User: The target is a putative isochorismatase-related protein from an unclassified Marinomonas, possibly a single domain of it.

Target sequence: MSQSTNNKSALVIIDPQNDYLPGGKYPLWNMETSIKQIIEAMDRAKEKGMSIYFVQHIAPEDGPFFQKGSEGADIIPALKKEAPDAKVVQKTYADSFEKTELDSLLNAEGIENIVLCGMMTQNCITHTALSKTAEGYQVSILSDACTTVDEMVHNIALSALSVRCTFIPTQAL

Starting minibinder: QNFSFKNFDFSDTRSAFTKKQIVNFIKDLKELLKDDKEAMKLVKQAMLNAINNYDMDDEDREVYKELIKEVFKDY

Backbone model:
Amino acid sequence: MSQSTNNKSALVIIDPQNDYLPGGKYPLWNMETSIKQIIEAMDRAKEKGMSIYFVQHIAPEDGPFFQKGSEGADIIPALKKEAPDAKVVQKTYADSFEKTELDSLLNAEGIENIVLCGMMTQNCITHTALSKTAEGYQVSILSDACTTVDEMVHNIALSALSVRCTFIPTQAL
Amino acid sequence: QNFSFKNFDFSDTRSAFTKKQIVNFIKDLKELLKDDKEAMKLVKQAMLNAINNYDMDDEDREVYKELIKEVFKDY
């Protein structure tokens, strides 16, 4: 059945970067829990044979965070250690597909299902999940492995996303 | 679609910072869903329900409700 040959899935971890950590230039709410959930998602992805991608936002050198070449823009080391061979896709727009190689890399591996986690729930997660390019995939969001600036923004974003997006808890991955 | 850092100020009140994120999200959703009229209708209602149920200042609640109604007025 073509389902078994076309059921390949990828975990796409969006903007898991140092500037979002405490002490970074744009600290987020609930980061410790979110990082634990992302590591759990990565472990489950590896057990299922899923491909793992990091999406790394790069801002100009004069931007306020994720500056090109800065430690703030680096992928969080604990996550990088968890999947040292994962592909890293660099982006400059909120939509992870916009002017990046993400779509071509996913297609080259025959990926039809993408599972999103990371930051920020109302921003890069939303723009990626609702992208025109994302319509070519089945898209799921690990809602307990996403975060943003505070709990209220996170929950309002999830309520809107639930209209078009499938949520799964990380433990069900 | 790039971050604007003119609005970034963690020494600011959490209420003002949160308002900017919610306002931007509401506006982004209209553009992101512009070709899906059924999703527009459902998202309008889902956000109004969330705004009504989440614990927040009544004045802020009315600001967000009016923005949602205006941004999604054709739905």
């Amino acid at each position: 059945m073509s389902q078994s040959t076309n059921n390949k899935s990828a975990l796409v971890i969006i903007d898991p970067q140092n500037d979002y950590l405490p002490g970074g230039k744009y600290p987020l709410w609930n980061m410790e829990t979110s990082i634990k959930q992302i590591i759990e998602a990565m472990d489950r992805a590896k057990e299922k044979g899923m491909s793992i991608y990091f999406v790394q936002h790069i801002a100009p050198e004069d931007g306020p965070f994720f500056q090109k070449g800065s430690e703030g823009a680096d992928i969080i080391p604990a996550l990088k250690k968890e999947a040292p061979d994962a592909k890293v896709v660099q982006k400059t727009y909120a939509d992870s597909f916009e002017k990046t190689e993400l779509d071509s890399l996913l297609n080259a591996e025959g990926i039809e299902n993408i599972v999103l986690c990371g930051m920020m729930t109302q921003n890069c997660i939303t723009h990626t999940a609702l992208s025109k390019t994302a319509e070519g995939y089945q898209v799921s969001i690990l809602s307990d492995a996403c975060t943003t600036v505070d709990e209220m923004v996170h929950n309002i974003a999830l309520s809107a996303l639930s209209v078009r997006c499938t949520f799964i808890p990380t433990q069900a991955l | 679609q790039n971050f604007s850092f003119k609005n970034f100020d963690f020494s600011d009140t959490r209420s003002a910072f949160t308002k900017k994120q919610i306002v931007n999200f509401i506006k982004d959703l209209k553009e992101l869903l512009k070709d899906d009229k059924e999703a527009m209708k459902l998202v309008k209602q889902a956000m109004l329900n969330a705004i009504n149920n989440y614990d927040m200042d009544d004045e802020d609640r009315e600001v967000y409700k009016e923005l949602i109604k205006e941004v999604f007025k054709d739905y």

Advisor: All structures and binding effects here come from prediction, not measurement.

User: What does phenylalanine in place of Leu32, in the binder's first helix, do?

Advisor: It is predicted to be deleterious. Both side chains lie against the target's His127 and Leu130, but the binder shifts and its N-terminal loop loses some contacts. The larger, rigid ring may fit this spot less well.

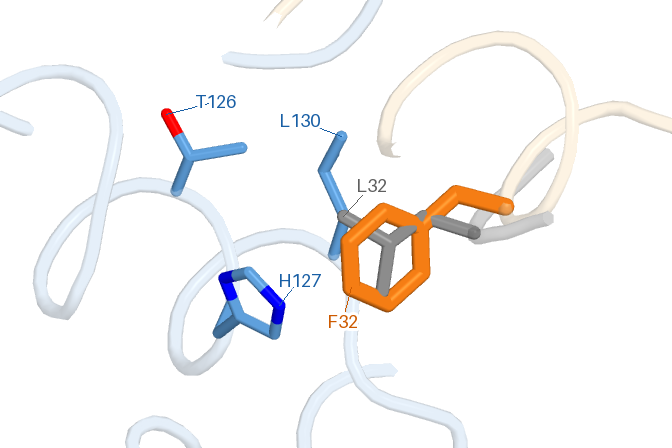
Phenylalanine in place of Leu32 near target Thr126, His127 and Leu130, with the old side chain gray, the new one orange and target residues blue. Only one of the repeated predictions is pictured each time, with dashes for its possible hydrogen bonds; some don't hold up in repeat predictions, and the text doesn't count them.

User: And arginine in place of Leu32, together with asparagine in place of Gln21?

Advisor: This variant is expected to be a weaker binder. Asn21 preserves glutamine's hydrogen bond to the target's Gln122, while Arg32 adds a salt bridge to target Asp95 and a hydrogen bond to His127. These gains leave the result unexplained, and neither mutation can be blamed individually.

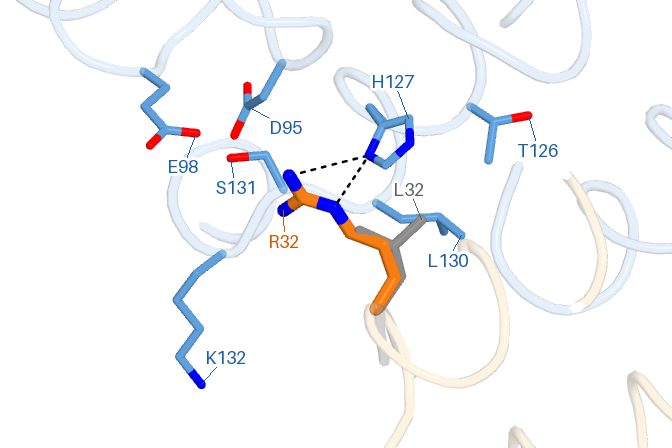
Arginine in place of Leu32, with target Asp95, His127 and Leu130.

User: What about tryptophan in place of Ile51, in the second helix?

Advisor: The mutation is predicted to be deleterious. Tryptophan rests on the target's Ile156 as isoleucine does, but finds no new partner, and the binder moves, possibly to make room for the bulky ring.

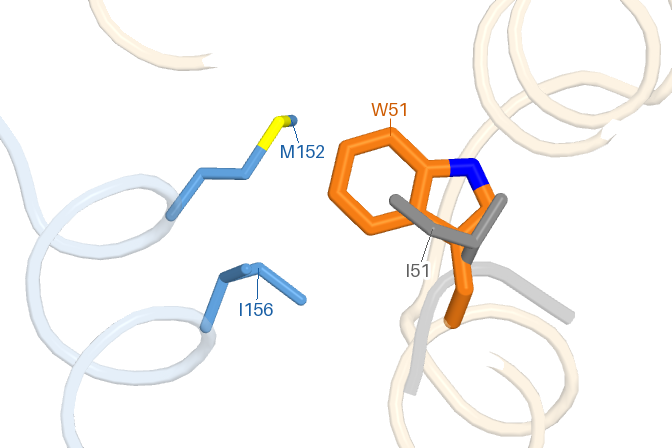
Tryptophan in place of Ile51, with target Met152 and Ile156.

User: How does alanine in place of Phe17, in the first helix, fare?

Advisor: It is predicted to be neutral, so the template remains the starting design. Phenylalanine covers the target's Tyr26 and Val149, whereas alanine only grazes Tyr26. The binder also shifts, bringing its Ala50 against target Ile156, which may offset the loss.

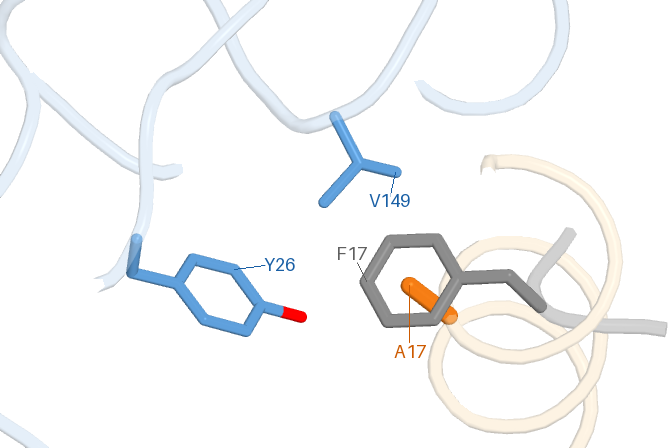
Alanine in place of Phe17, with target Tyr26 and Val149.

User: What happens with lysine in place of Leu32?

Advisor: A weaker binder is expected. Lysine still reaches the target's His127 and Leu130, but forms no salt bridge, and the binder's Ala39 loses touch with target Arg164. An unpaired charge probably suits this partly hydrophobic patch less well than leucine.

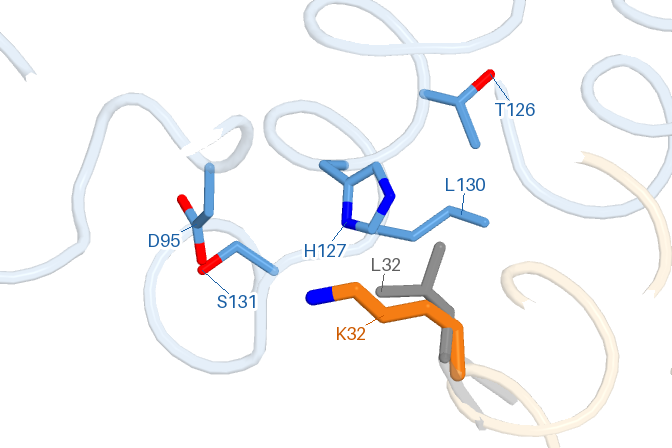
Lysine in place of Leu32, with target Asp95, His127 and Leu130.

User: And tyrosine in place of Phe8, in the N-terminal loop?

Advisor: The predicted effect is neutral. Either ring leans on the target's Tyr26, and the added hydroxyl finds no hydrogen-bond partner on the target.

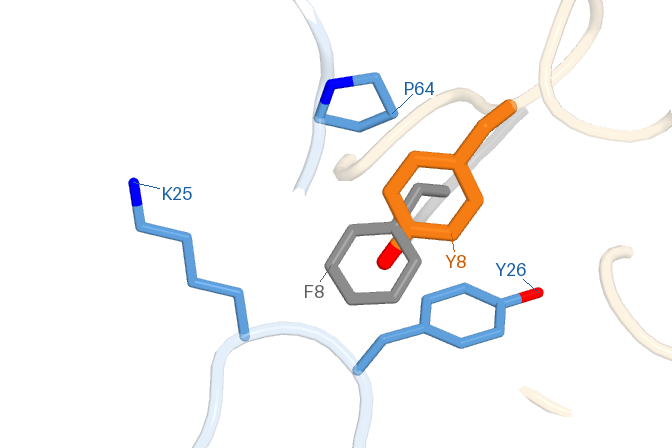
Tyrosine in place of Phe8, with target Lys25, Tyr26 and Pro64.

User: What about methionine in place of Phe3 with serine in place of Phe8?

Advisor: Together they are predicted to be neutral. Met3 keeps the contact with the target's His57 and also reaches Phe65, while the small Ser8 lets go of target Tyr26. Either the changes cancel or these loop contacts matter little.

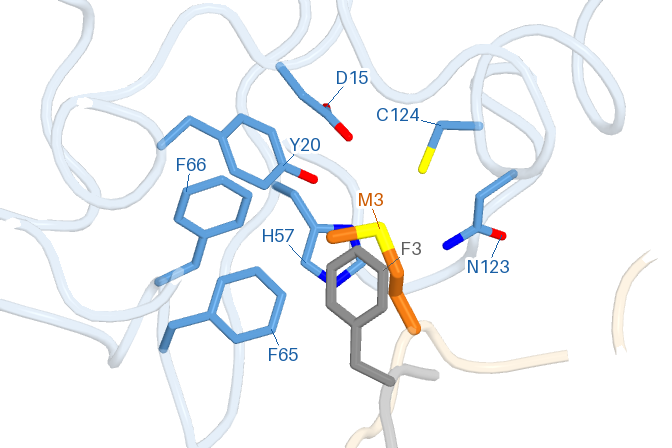
Methionine in place of Phe3, with target His57 and Phe65.

User: Does arginine in place of Gln21 change anything?

Advisor: The variant is expected to bind about as well as the template. Arginine gives up the hydrogen bond to the target's Gln122 but stays against Val149 and Val153. Its long carbon chain may preserve enough packing to make that bond dispensable.

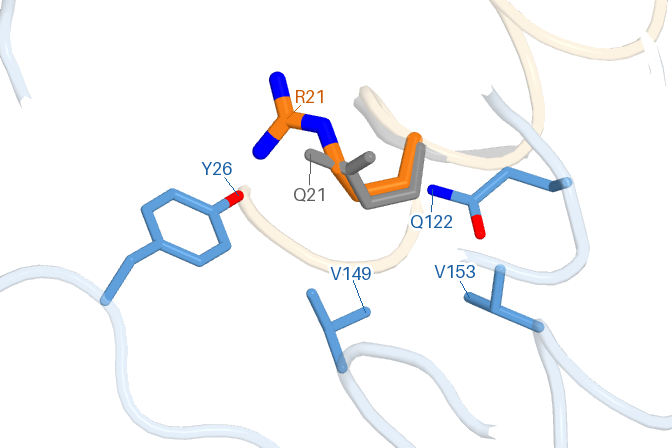
Arginine in place of Gln21, with target Gln122, Val149 and Val153.

User: And asparagine in place of Asp35, in the loop after the first helix?

Advisor: This mutation is predicted to be neutral. Aspartate only brushes the target's Lys132, and asparagine has no lasting contact, so the negative charge seems to contribute little.

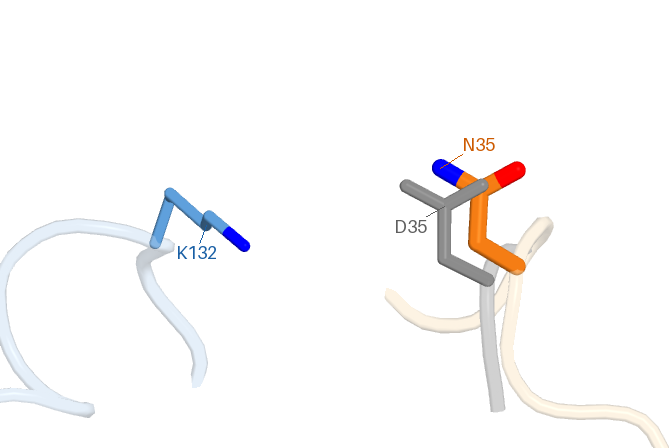
Asparagine in place of Asp35, with target Lys132.

User: What does proline in place of Phe5 do?

Advisor: Binding is expected to stay much the same. Phenylalanine sits on the target's Pro64 and Phe65, and proline holds neither. The aromatic contacts of the binder's N-terminal loop therefore look peripheral.

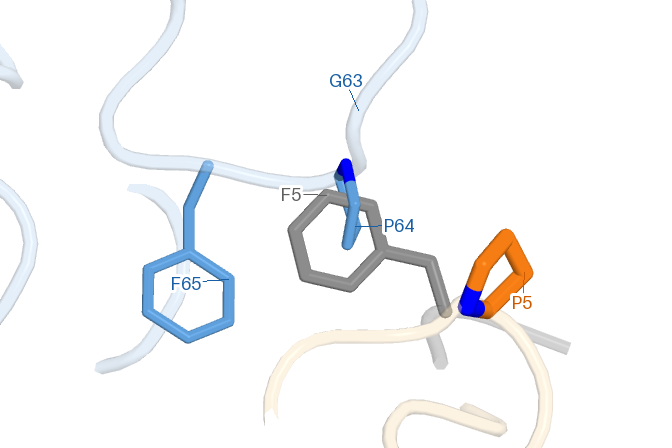
Proline in place of Phe5, with target Gly63, Pro64 and Phe65.

User: How about glutamate in place of Tyr54, in the loop after the second helix?

Advisor: This variant is expected to be a stronger binder and becomes the template. Tyrosine packs against the target's Met152 and hydrogen-bonds to its backbone. Glutamate retains the packing but bonds to target Asn155 instead, and the binder's Ala50 comes against target Ile156. A slimmer side chain that accepts a hydrogen bond may let the second helix settle better.

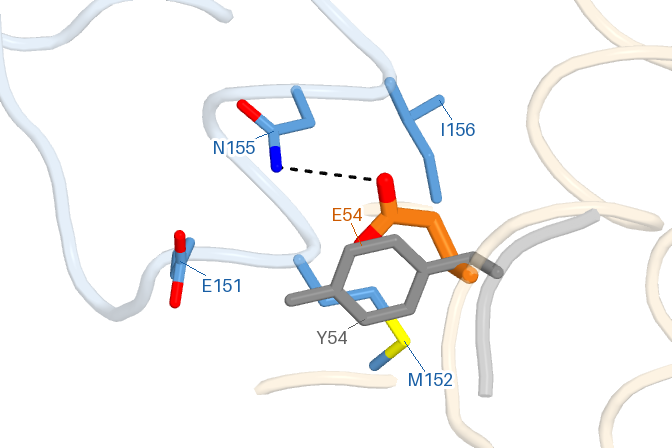
Glutamate in place of Tyr54, with target Met152, Asn155 and Ile156.

User: With Glu54 carried forward, what does threonine in place of Leu32 do?

Advisor: It is predicted to be deleterious. The shorter threonine touches the target's Leu130 but no longer His127, and the binder's Asp28 loses its hydrogen bond to that histidine. Taken with the aromatic and charged replacements, this suggests that leucine's size and nonpolar character both matter.

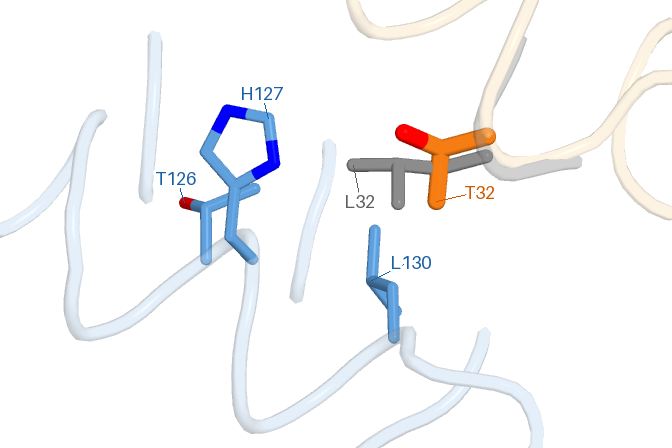
Threonine in place of Leu32, with target Thr126, His127 and Leu130.

User: What about asparagine in place of Leu29, in the first helix, plus arginine in place of Ala39, in the second?

Advisor: A much weaker binder is expected. Leu29 rests on the target's Ala160, which the polar asparagine hardly reaches. Ala39 lies against target Arg164, so arginine there puts positive charges side by side, and the binder shifts. Lost packing and repulsion are both plausible causes, but their shares cannot be separated.

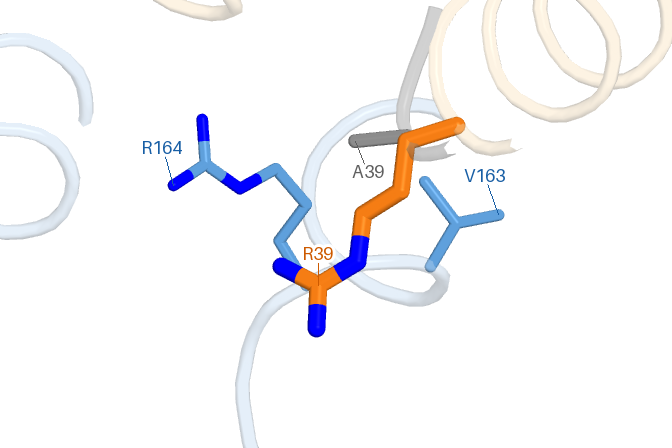
Arginine in place of Ala39, with target Val163 and Arg164.

User: And isoleucine in place of Thr18, in the first helix, with glutamate in place of Ala50, in the second?

Advisor: The pair is predicted to be beneficial, and both mutations join Glu54 in the template. Ile18 trades threonine's hydrogen bond to the target's Asp150 for packing against it. Ala50 touches only target Ile156, whereas the longer glutamate also spans Asn155 and Ser159, where its polar tip may be at home. The binder's Val43, Ala46 and Met47 gain contacts along the same target helix. This broader fit could explain the improvement, though neither mutation can be credited alone.

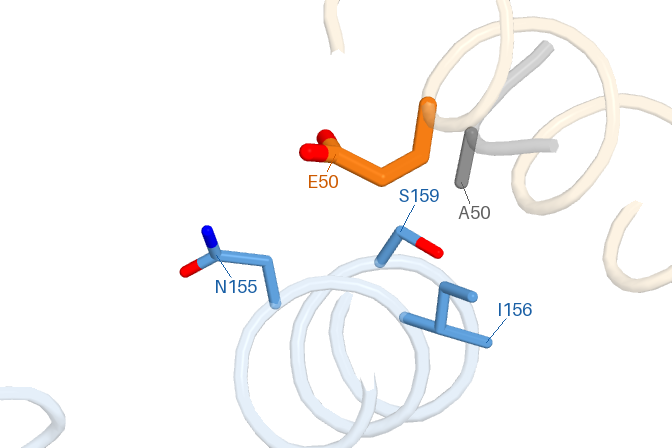
Glutamate in place of Ala50, with target Asn155, Ile156 and Ser159.

User: What about glutamine in place of Lys27, in the first helix, and proline in place of Lys37, at the start of the second?

Advisor: The combination is predicted to be neutral and is not carried forward. Neither position holds a steady contact with the target before or after, and proline is generally tolerated where a helix begins.

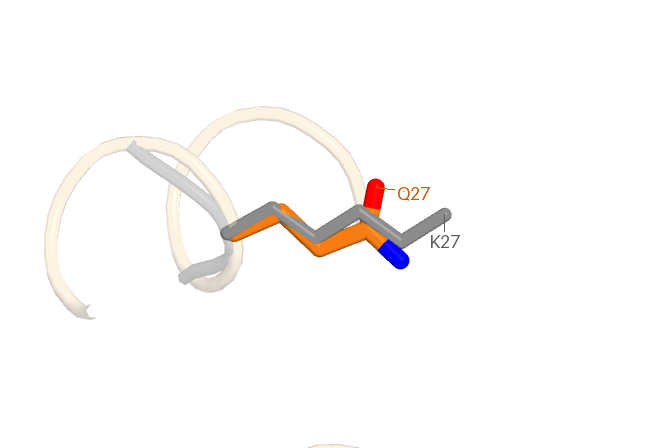
Glutamine in place of Lys27, with no target residue near enough to show.

User: Which design comes out best overall?

Advisor: It is the template with isoleucine in place of Thr18, glutamate in place of Ala50 and glutamate in place of Tyr54. It is expected to be a stronger binder than the starting design, and its interface is modelled with confidence.

Final sequence: QNFSFKNFDFSDTRSAFIKKQIVNFIKDLKELLKDDKEAMKLVKQAMLNEINNEDMDDEDREVYKELIKEVFKDY

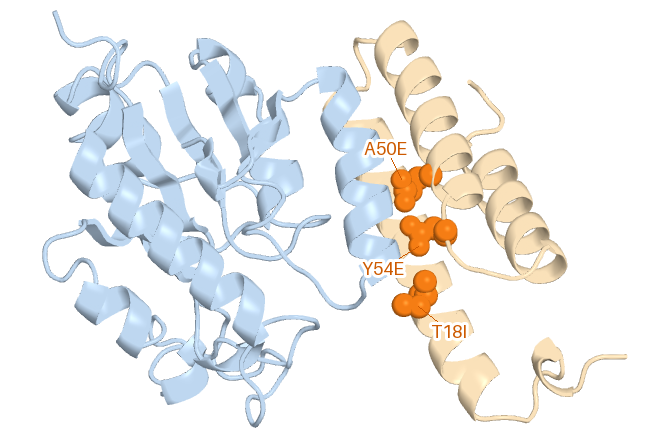
The final complex, with the target pale blue, the binder pale orange and side chains that differ from the start as orange spheres.

User: What does this target want from a binder?

Advisor: The predictions favor a hydrophobic core laid across the target helices bearing Thr126 to Leu130 and Met152 to Arg164. The binder's Phe25 fills the center, against target Thr126, Ile156, Ala157 and Ala160. Its Ile22, Met47 and Ile51 surround target Ile156, its Leu42 and Val43 cover target Val163, and its Leu33 meets target Leu130. Most of these are supported by modelled contacts alone. At binder position 32, leucine is preferred over every replacement tried.

Around that core, the predictions favor acidic side chains on the binder: Asp28 bonding to target His127, Asp36 pairing with target Arg164, and Glu54 bonding to target Asn155. Glu50 and Ile18 are favored as a pair. Binder positions 5, 8, 17, 21 and 35 appear more forgiving.

The changes to avoid are tryptophan at binder position 51, an aromatic, positive or short polar side chain at 32, and especially the combination of a polar residue at 29 with a positive charge at 39, beside the target's Arg164.